Residue substitutions in a nanobody against a bacterial HigB family toxin

The most distinctive residue of this site is a tryptophan close to the end of the target chain, in a loop beside a surface rich in positive charge. The target is a type II toxin-antitoxin system HigB family toxin from bacteria, and the binder is a nanobody of 113 residues. All structures and outcomes below were computed: a model's view of the interface, not a laboratory measurement, decided each label.

Target sequence: MRIISNRALVEFAQTHPQAQSVLQGWRQVIEKNSFANWAQLKKTFNSVDKVADLAVFDVGGNKYRIIAYIRFEKQILYIKAVLTHSEYDKGAWKS

Starting nanobody: DVQLVESGGGLVQPGGSLRLSCAASESLSNFYLMAWYRQGPGEQRELVAVIDLDGDTDYADSVKGRFTISRDNAKNMVYLLMSNLRPEDTAVYYCNRLGEEPWGQGTQVTVSS

Predicted structure:
Amino acid sequence: MRIISNRALVEFAQTHPQAQSVLQGWRQVIEKNSFANWAQLKKTFNSVDKVADLAVFDVGGNKYRIIAYIRFEKQILYIKAVLTHSEYDKGAWKS
Amino acid sequence: DVQLVESGGGLVQPGGSLRLSCAASESLSNFYLMAWYRQGPGEQRELVAVIDLDGDTDYADSVKGRFTISRDNAKNMVYLLMSNLRPEDTAVYYCNRLGEEPWGQGTQVTVSS
């Protein structure tokens, strides 16, 4: 599955260097696999949540959230935001 | 608060072209993804085009090869260049941060002979 935009991961890691390996690990799993639907995605990412039309990934042992819009038919994942758990709980990404 | 204001719509003949504009109230450098959506009469709003900060794009199959999304981060503008317009392209077009509320007023595009 192709990721648009890797820049979101890179910039978050610049301000949160401890997230670097976790975000790149997540990226590798997404890029090396195909996910035909939500059920297949949830088999690999069992903690992933669906919120409206968005996927919310819990990465780094509940430290970080990746908010994405997924086009399964095109095998494309659009990164909308990368957040700390605290930032996610404040709901700013929903505005 | 971020506001997105769409403009540039109008009445155009089949085969014609239009350029839609989206003005943002703050720097687009804060937004990794920008999108154009459209909603035709009696239809659900559909994703038309997406662009990231680096200029990577994706399009709905129905507009691929005819529409071009672009962004000017210095001017806080997003554009949709529509070419070879068809009657089925008739819709209200919305600029958005990929499915975020609130939606703007949109800009009407009407393609008729």

Both chains are numbered sequentially from their first residue, not by an antibody scheme. The tryptophan is target W93, in the loop A92 to S95. Next to it lie strands carrying Y69, R71, Y78, I79 and K80, a helix with R7, A8 and E11, and the basic residues R2 and K74. In the starting model, binder CDR1 met the helix and the strands through Y32 and L33. CDR2 placed V50 on Y78 and set D54, D56 and D58 against R7, R2 and K74. CDR3 placed L98 on Y69 and E100 on S95.

Trial 1 combined V to A at position 50 with L to I at position 53, both in CDR2. V50 had packed on target Y78 and L53 on target R7. The pair was predicted to be strongly harmful, and no trustworthy placement of the binder emerged. Alanine offers less hydrophobic surface to Y78, which may have contributed, but the two changes were not separated.

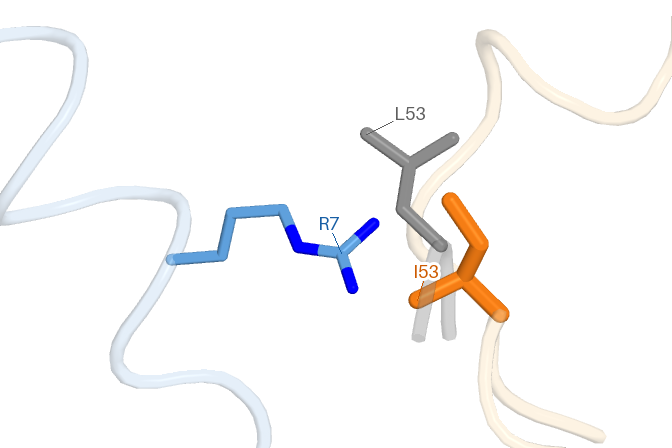
Close-up of the L to I substitution at position 53, with the old side chain in gray, the new one in orange and target R7 in blue. Here and below, any dashes link polar atoms that lie close in one sampled model; the description keeps to bonds found in a majority of the models.

Trial 2 made four substitutions in the starting design: V to I at position 50, D to G at position 52, L to M at position 98 and G to S at position 99. V50 had touched Y78, D52 had packed on I4 and S5, L98 had packed on Y69, and G99 had made no steady contact. Together they were predicted to be helpful, and all four were carried forward. I50 now reached Y69 as well as Y78, M98 covered Y69 and K80, and S99 packed on K94 and S95, while G52 touched nothing. The added hydrophobic and loop contacts probably outweighed the loss at position 52, though no single change can be credited.

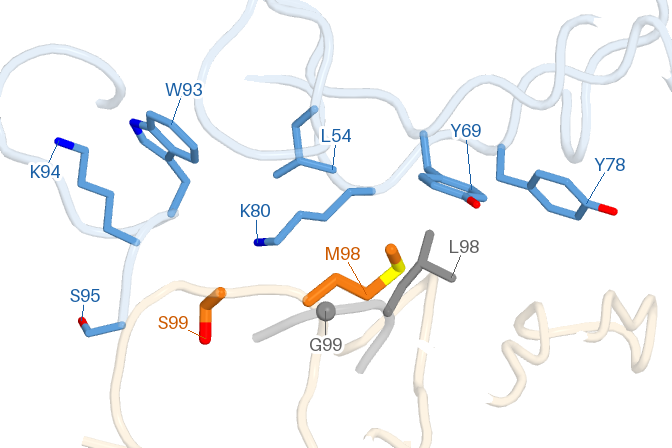
Close-up of the L to M substitution at position 98 and the G to S substitution at position 99, with target L54, Y69, Y78, K80, W93, K94 and S95.

Trial 3 tested E to Q at position 100, in CDR3. In the best design so far, E100 was joined to target K94 by a hydrogen bond between backbones. This single substitution was predicted to be helpful and was kept. The Q100 side chain hydrogen-bonded to K80 and to the backbone of A92, and packed on W93 and K94. S99 gained a hydrogen bond to D53, while R97 lost its bonds to the backbones of A92 and S95. An uncharged, polar amide seems well matched to this mixed surface.

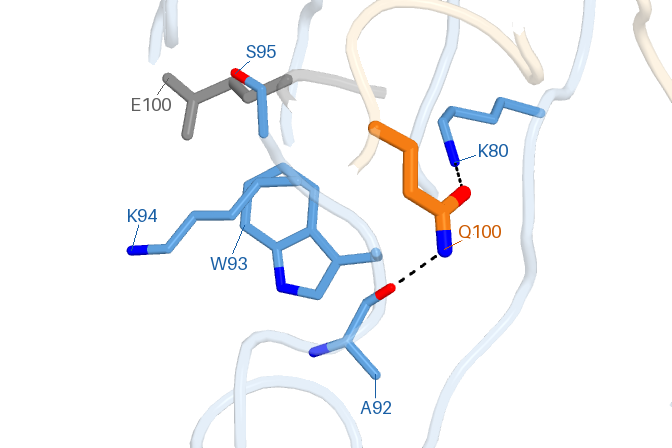
Close-up of the E to Q substitution at position 100, with target K80, A92, W93, K94 and S95.

Trial 4 brought together Y to W at position 32, L to P at position 33, D to R at position 54 and S to E at position 99. Y32 had packed on A8 and K80 and hydrogen-bonded to E11; L33 had packed on Y78, I79 and K80; D54 had formed a salt bridge with R7; S99 had bonded to D53. The set was predicted to be severely harmful, leaving no reliable placement to examine. One plausible contributor is R54, which would put a positive charge where D54 had faced the positive R7.

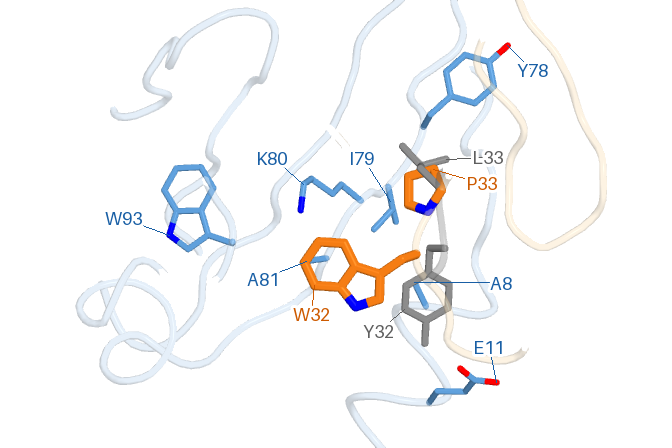
Close-up of the Y to W substitution at position 32 and the L to P substitution at position 33, laid onto the earlier design's pose, with target A8, E11, Y78, I79, K80, A81 and W93.

Trial 5 changed Y to E at position 32, L to E at position 53, D to Y at position 54 and T to I at position 57. Y32 and D54 had the contacts just described, L53 had packed on R7, and the backbone of T57 had hydrogen-bonded to K74. A large harmful effect was predicted. E53 did gain a salt bridge with R7, on which Y54 also packed, but I57 lost its contact and E32 sat close to E11. Repulsion between those two acids is a likely part of the cost.

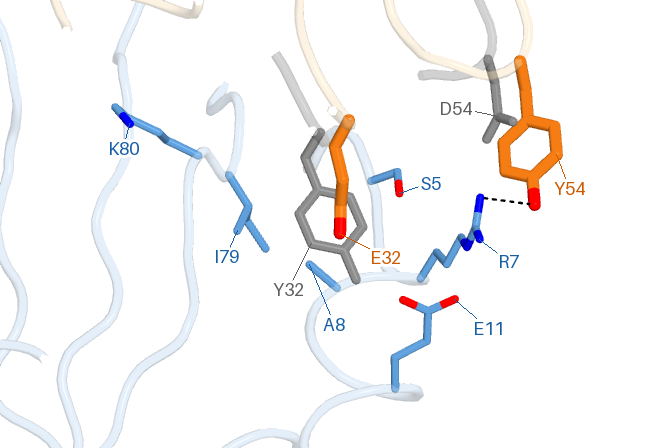
Close-up of the Y to E substitution at position 32 and the D to Y substitution at position 54, with target S5, R7, A8, E11, I79 and K80.

Trial 6 was L to F at position 33, where leucine had packed on Y78, I79 and K80. The substitution was predicted to be harmless, with no real gain, so L33 stayed. F33 kept Y78 and I79 and exchanged K80 for I4. Both side chains are hydrophobic, which may be why the site accepted either.

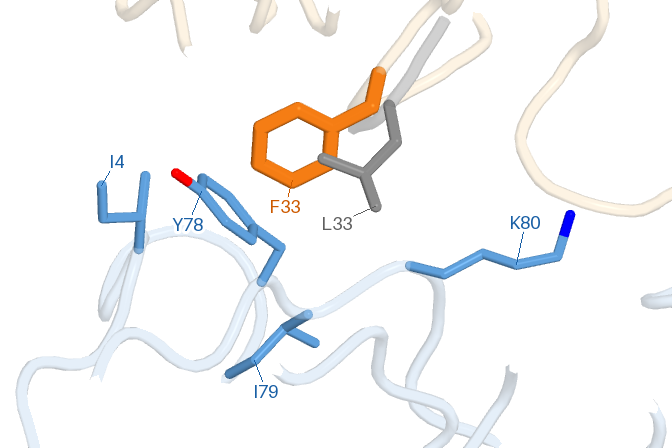
Close-up of the L to F substitution at position 33, with target I4, Y78, I79 and K80.

Trial 7 joined D to Y at position 58, M to L at position 98, S to D at position 99 and Q to H at position 100. D58 had formed salt bridges with R71 and K74 and packed on R71 and Y78; M98 had packed on Y69 and K80; S99 had bonded to D53; Q100 had held K80, A92, W93 and K94. The prediction was strongly harmful, and the binder settled in a different pose. Y58 moved to R2 and I4, L98 to R71 and I76, and D99 to Y69 and R71, while H100 made only slight contact with R71. Loss of the negative charge at position 58, opposite two basic residues, may have mattered, but the four changes cannot be untangled.

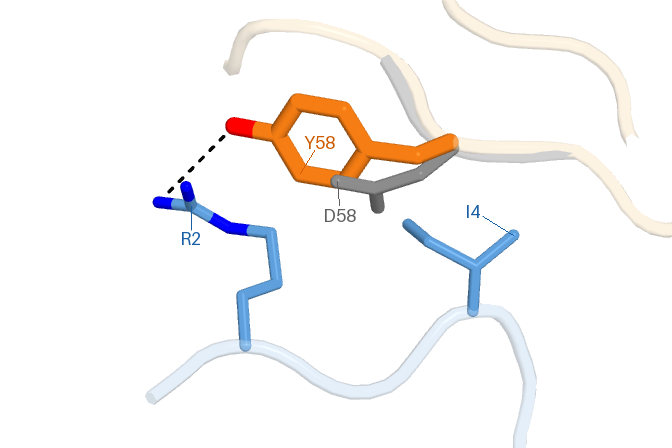
Close-up of the D to Y substitution at position 58, with the old binder laid onto the new pose and target R2 and I4 shown.

Trial 8 returned to position 33 with L to Y, replacing the leucine that packed on Y78, I79 and K80. This substitution was predicted to be greatly harmful. Yet Y33 still packed on Y78 and I79, added I4, and hydrogen-bonded to the backbones of I4 and S5. The contacts therefore do not account for the drop; since F33 was tolerated, the added polar hydroxyl is the likeliest suspect.

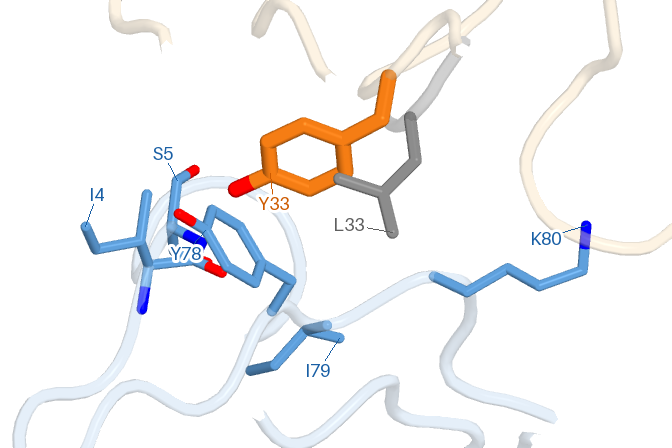
Close-up of the L to Y substitution at position 33, with target I4, S5, Y78, I79 and K80.

Trial 9 combined Y to R at position 32, D to T at position 54, R to L at position 97 and S to D at position 99. Y32 had touched A8, K80 and E11, D54 had paired with R7, the backbone of R97 had bonded to K80, and S99 had bonded to D53. The combination was predicted to be harmful. R32 formed a salt bridge with E11 and L97 kept the backbone bond, but T54 hardly met R7 and D99 lay close to D53. That pairing of like charges is one possible reason.

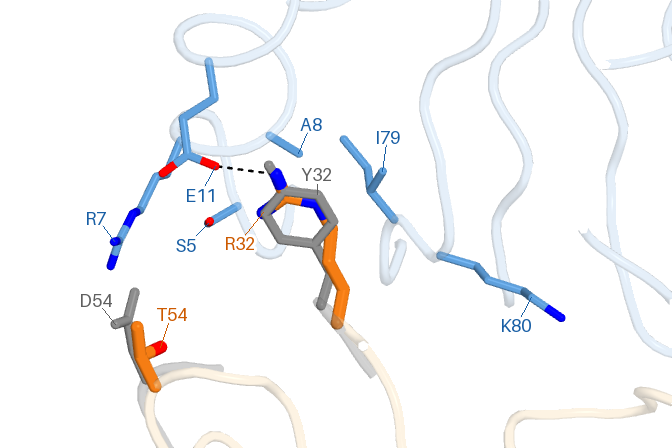
Close-up of the Y to R substitution at position 32 and the D to T substitution at position 54, with target S5, R7, A8, E11, I79 and K80.

Trial 10 tested Y to R at position 32 alone, against the same tyrosine contacts with A8, K80 and E11. By itself it was predicted to be harmless, and Y32 was retained. R32 packed on A8 and K80 and replaced the hydrogen bond to E11 with a salt bridge, though L53 lost R7. Opposite charge probably suited E11, and this change alone does not explain the previous result.

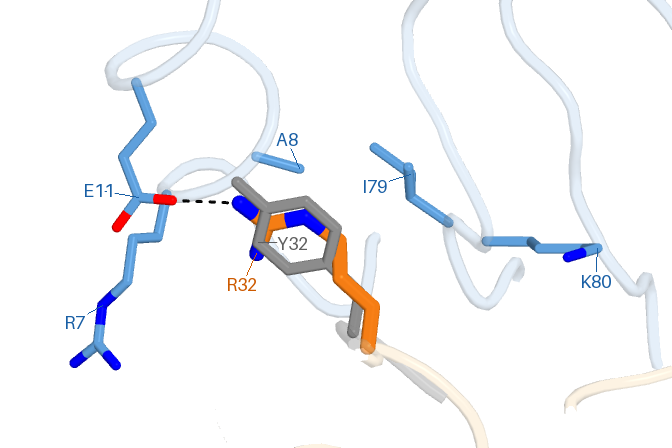
Close-up of the Y to R substitution at position 32, with target R7, A8, E11, I79 and K80.

Trial 11 changed Q to V at position 100, where glutamine had bonded to K80 and the A92 backbone and packed on W93 and K94. A neutral effect was predicted, so Q100 remained. V100 packed on A52 and K94 and shared a backbone-to-backbone hydrogen bond with K94. The R97 side chain bonded to S95 and to the backbones of A92 and S95, which may have offset the lost glutamine bonds.

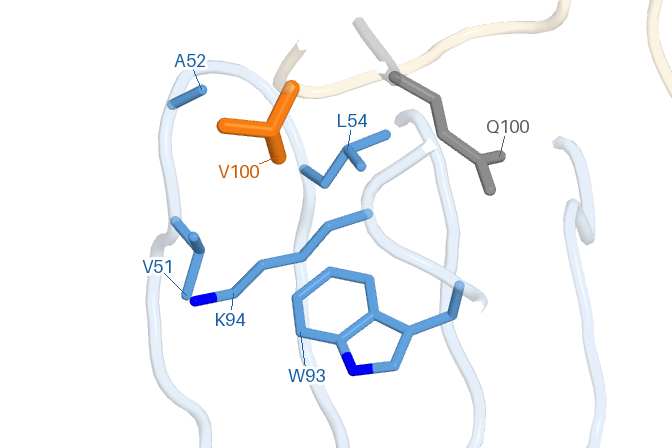
Close-up of the Q to V substitution at position 100, with the old binder laid onto the new pose and target V51, A52, L54, W93 and K94 shown.

Trial 12 tried I to V at position 50, where isoleucine had packed on Y69 and Y78. It was predicted to be harmful. The pose shifted, V50 kept only Y78, and L47 also lost Y69, as did Y32 its bond to E11 and D54 its salt bridge with R7. The smaller valine probably filled the space beside the tyrosines less well.

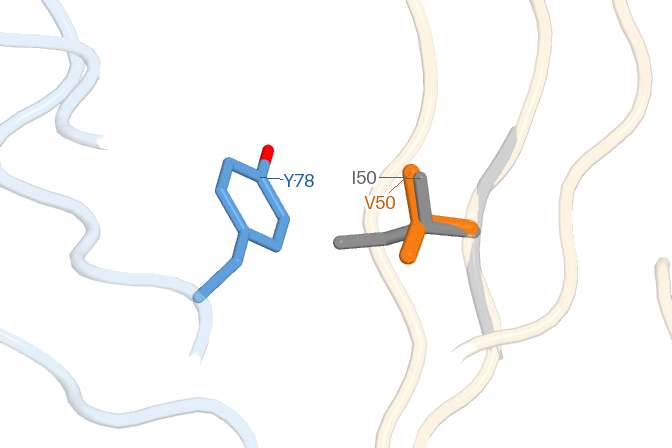
Close-up of the I to V substitution at position 50, with the old binder laid onto the new pose and target Y78 shown.

Trial 13 paired D to Q at position 54 with M to I at position 98. D54 had formed the salt bridge with R7, and M98 had packed on Y69 and K80. The pair was predicted to be helpful, and both substitutions were carried forward. Q54 hydrogen-bonded to S5 instead, the backbone of I98 bonded to K80, and S99 now packed on L54. These contacts do not show clearly why the design improved, or which change was responsible.

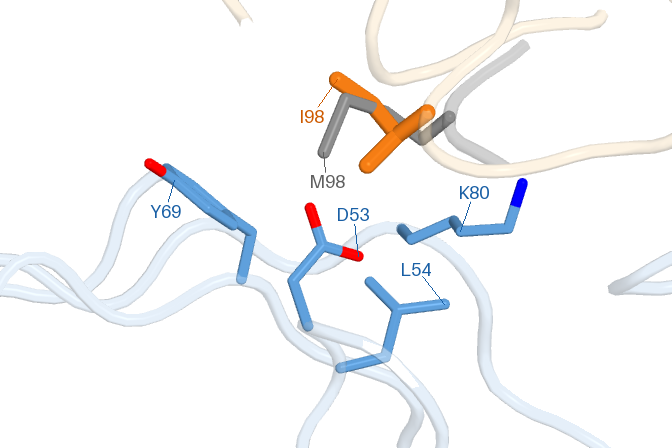
Close-up of the M to I substitution at position 98, with target D53, L54, Y69 and K80.

Trial 14 placed G to E at position 52, where glycine had made no steady contact. The substitution was predicted to be harmless, and G52 was kept. E52 packed on I4, apparently too small a contribution to matter.

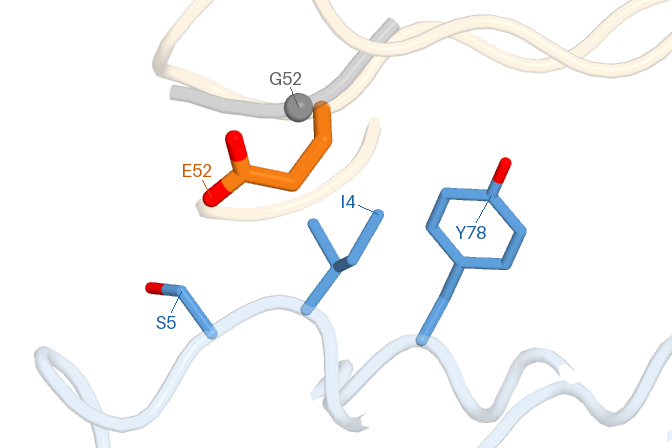
Close-up of the G to E substitution at position 52, with target I4, S5 and Y78.

Trial 15 reversed position 100, Q to E, in the best design so far; Q100 had bonded to K80 and the A92 backbone and packed on W93 and K94. The reversal was predicted to be severely harmful. E100 gained a salt bridge with K80 and still packed on K80, W93 and K94, but the A92 bond vanished, as did I98's backbone bond to K80 and the packing of S99 on L54 and E101 on S95. The new charge pair seemingly did not repay those losses.

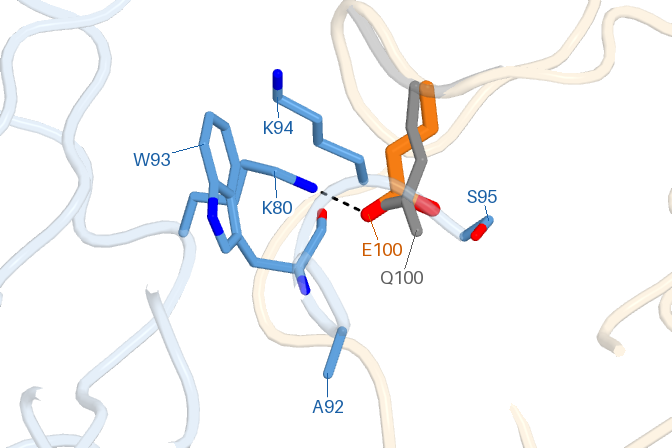
Close-up of the Q to E substitution at position 100, with target K80, A92, W93, K94 and S95.

Trial 16 was I to L at position 50, where isoleucine, since trial 13, had packed on Y69 alone. It was predicted to be helpful and was carried forward. L50 packed on both Y69 and Y78, D58 gained a hydrogen bond to Y78, and I98 now packed on Y69. Leucine is as large as isoleucine but differently branched, which may let it cover both rings.

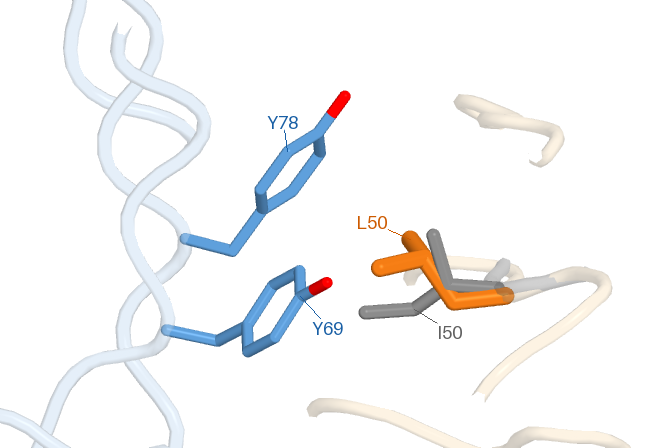
Close-up of the I to L substitution at position 50, with target Y69 and Y78.

The design from trial 16 was the best overall, and was predicted to be far better than the starting nanobody. It carries L50, G52, Q54, I98, S99 and Q100.

Final nanobody: DVQLVESGGGLVQPGGSLRLSCAASESLSNFYLMAWYRQGPGEQRELVALIGLQGDTDYADSVKGRFTISRDNAKNMVYLLMSNLRPEDTAVYYCNRISQEPWGQGTQVTVSS

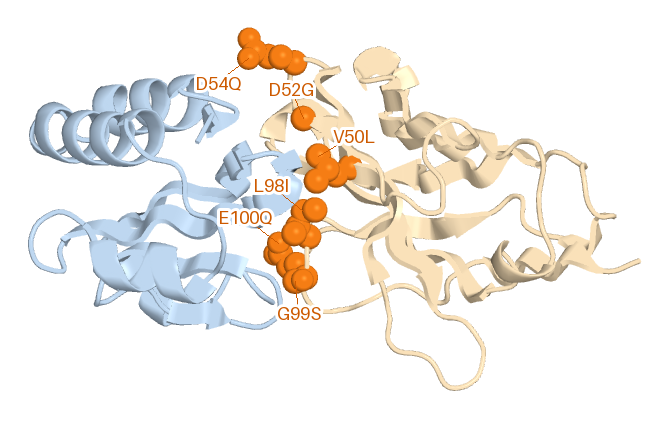
The whole final complex, with the target in pale blue, the binder in pale orange and the side chains that differ from the start as orange spheres.

Taken together, the predictions favor a hydrophobic core framed by well-placed polar groups. Position 50 wants a large aliphatic side chain against Y69 and Y78: leucine ranked above isoleucine, and isoleucine above valine. Position 33 wants leucine or phenylalanine on Y78 and I79, not tyrosine. Position 100 favors glutamine beside K80, A92 and W93; valine was tolerated, but glutamate is best avoided despite the nearby lysines. At position 32, tyrosine or arginine suits E11, whereas glutamate appeared only in a failed combination. Position 52 is permissive. Other lessons are less certain because changes came together. Aspartate at position 58 faces R71 and K74 and seems worth keeping. Serine at position 99 lies near D53, and acids there appeared only in harmful sets. Position 98 accepted methionine and isoleucine within helpful sets, and position 54 did well with glutamine, so its salt bridge with R7 looks dispensable. D56, opposite R2, was never varied, so its importance remains an expectation from charge alone.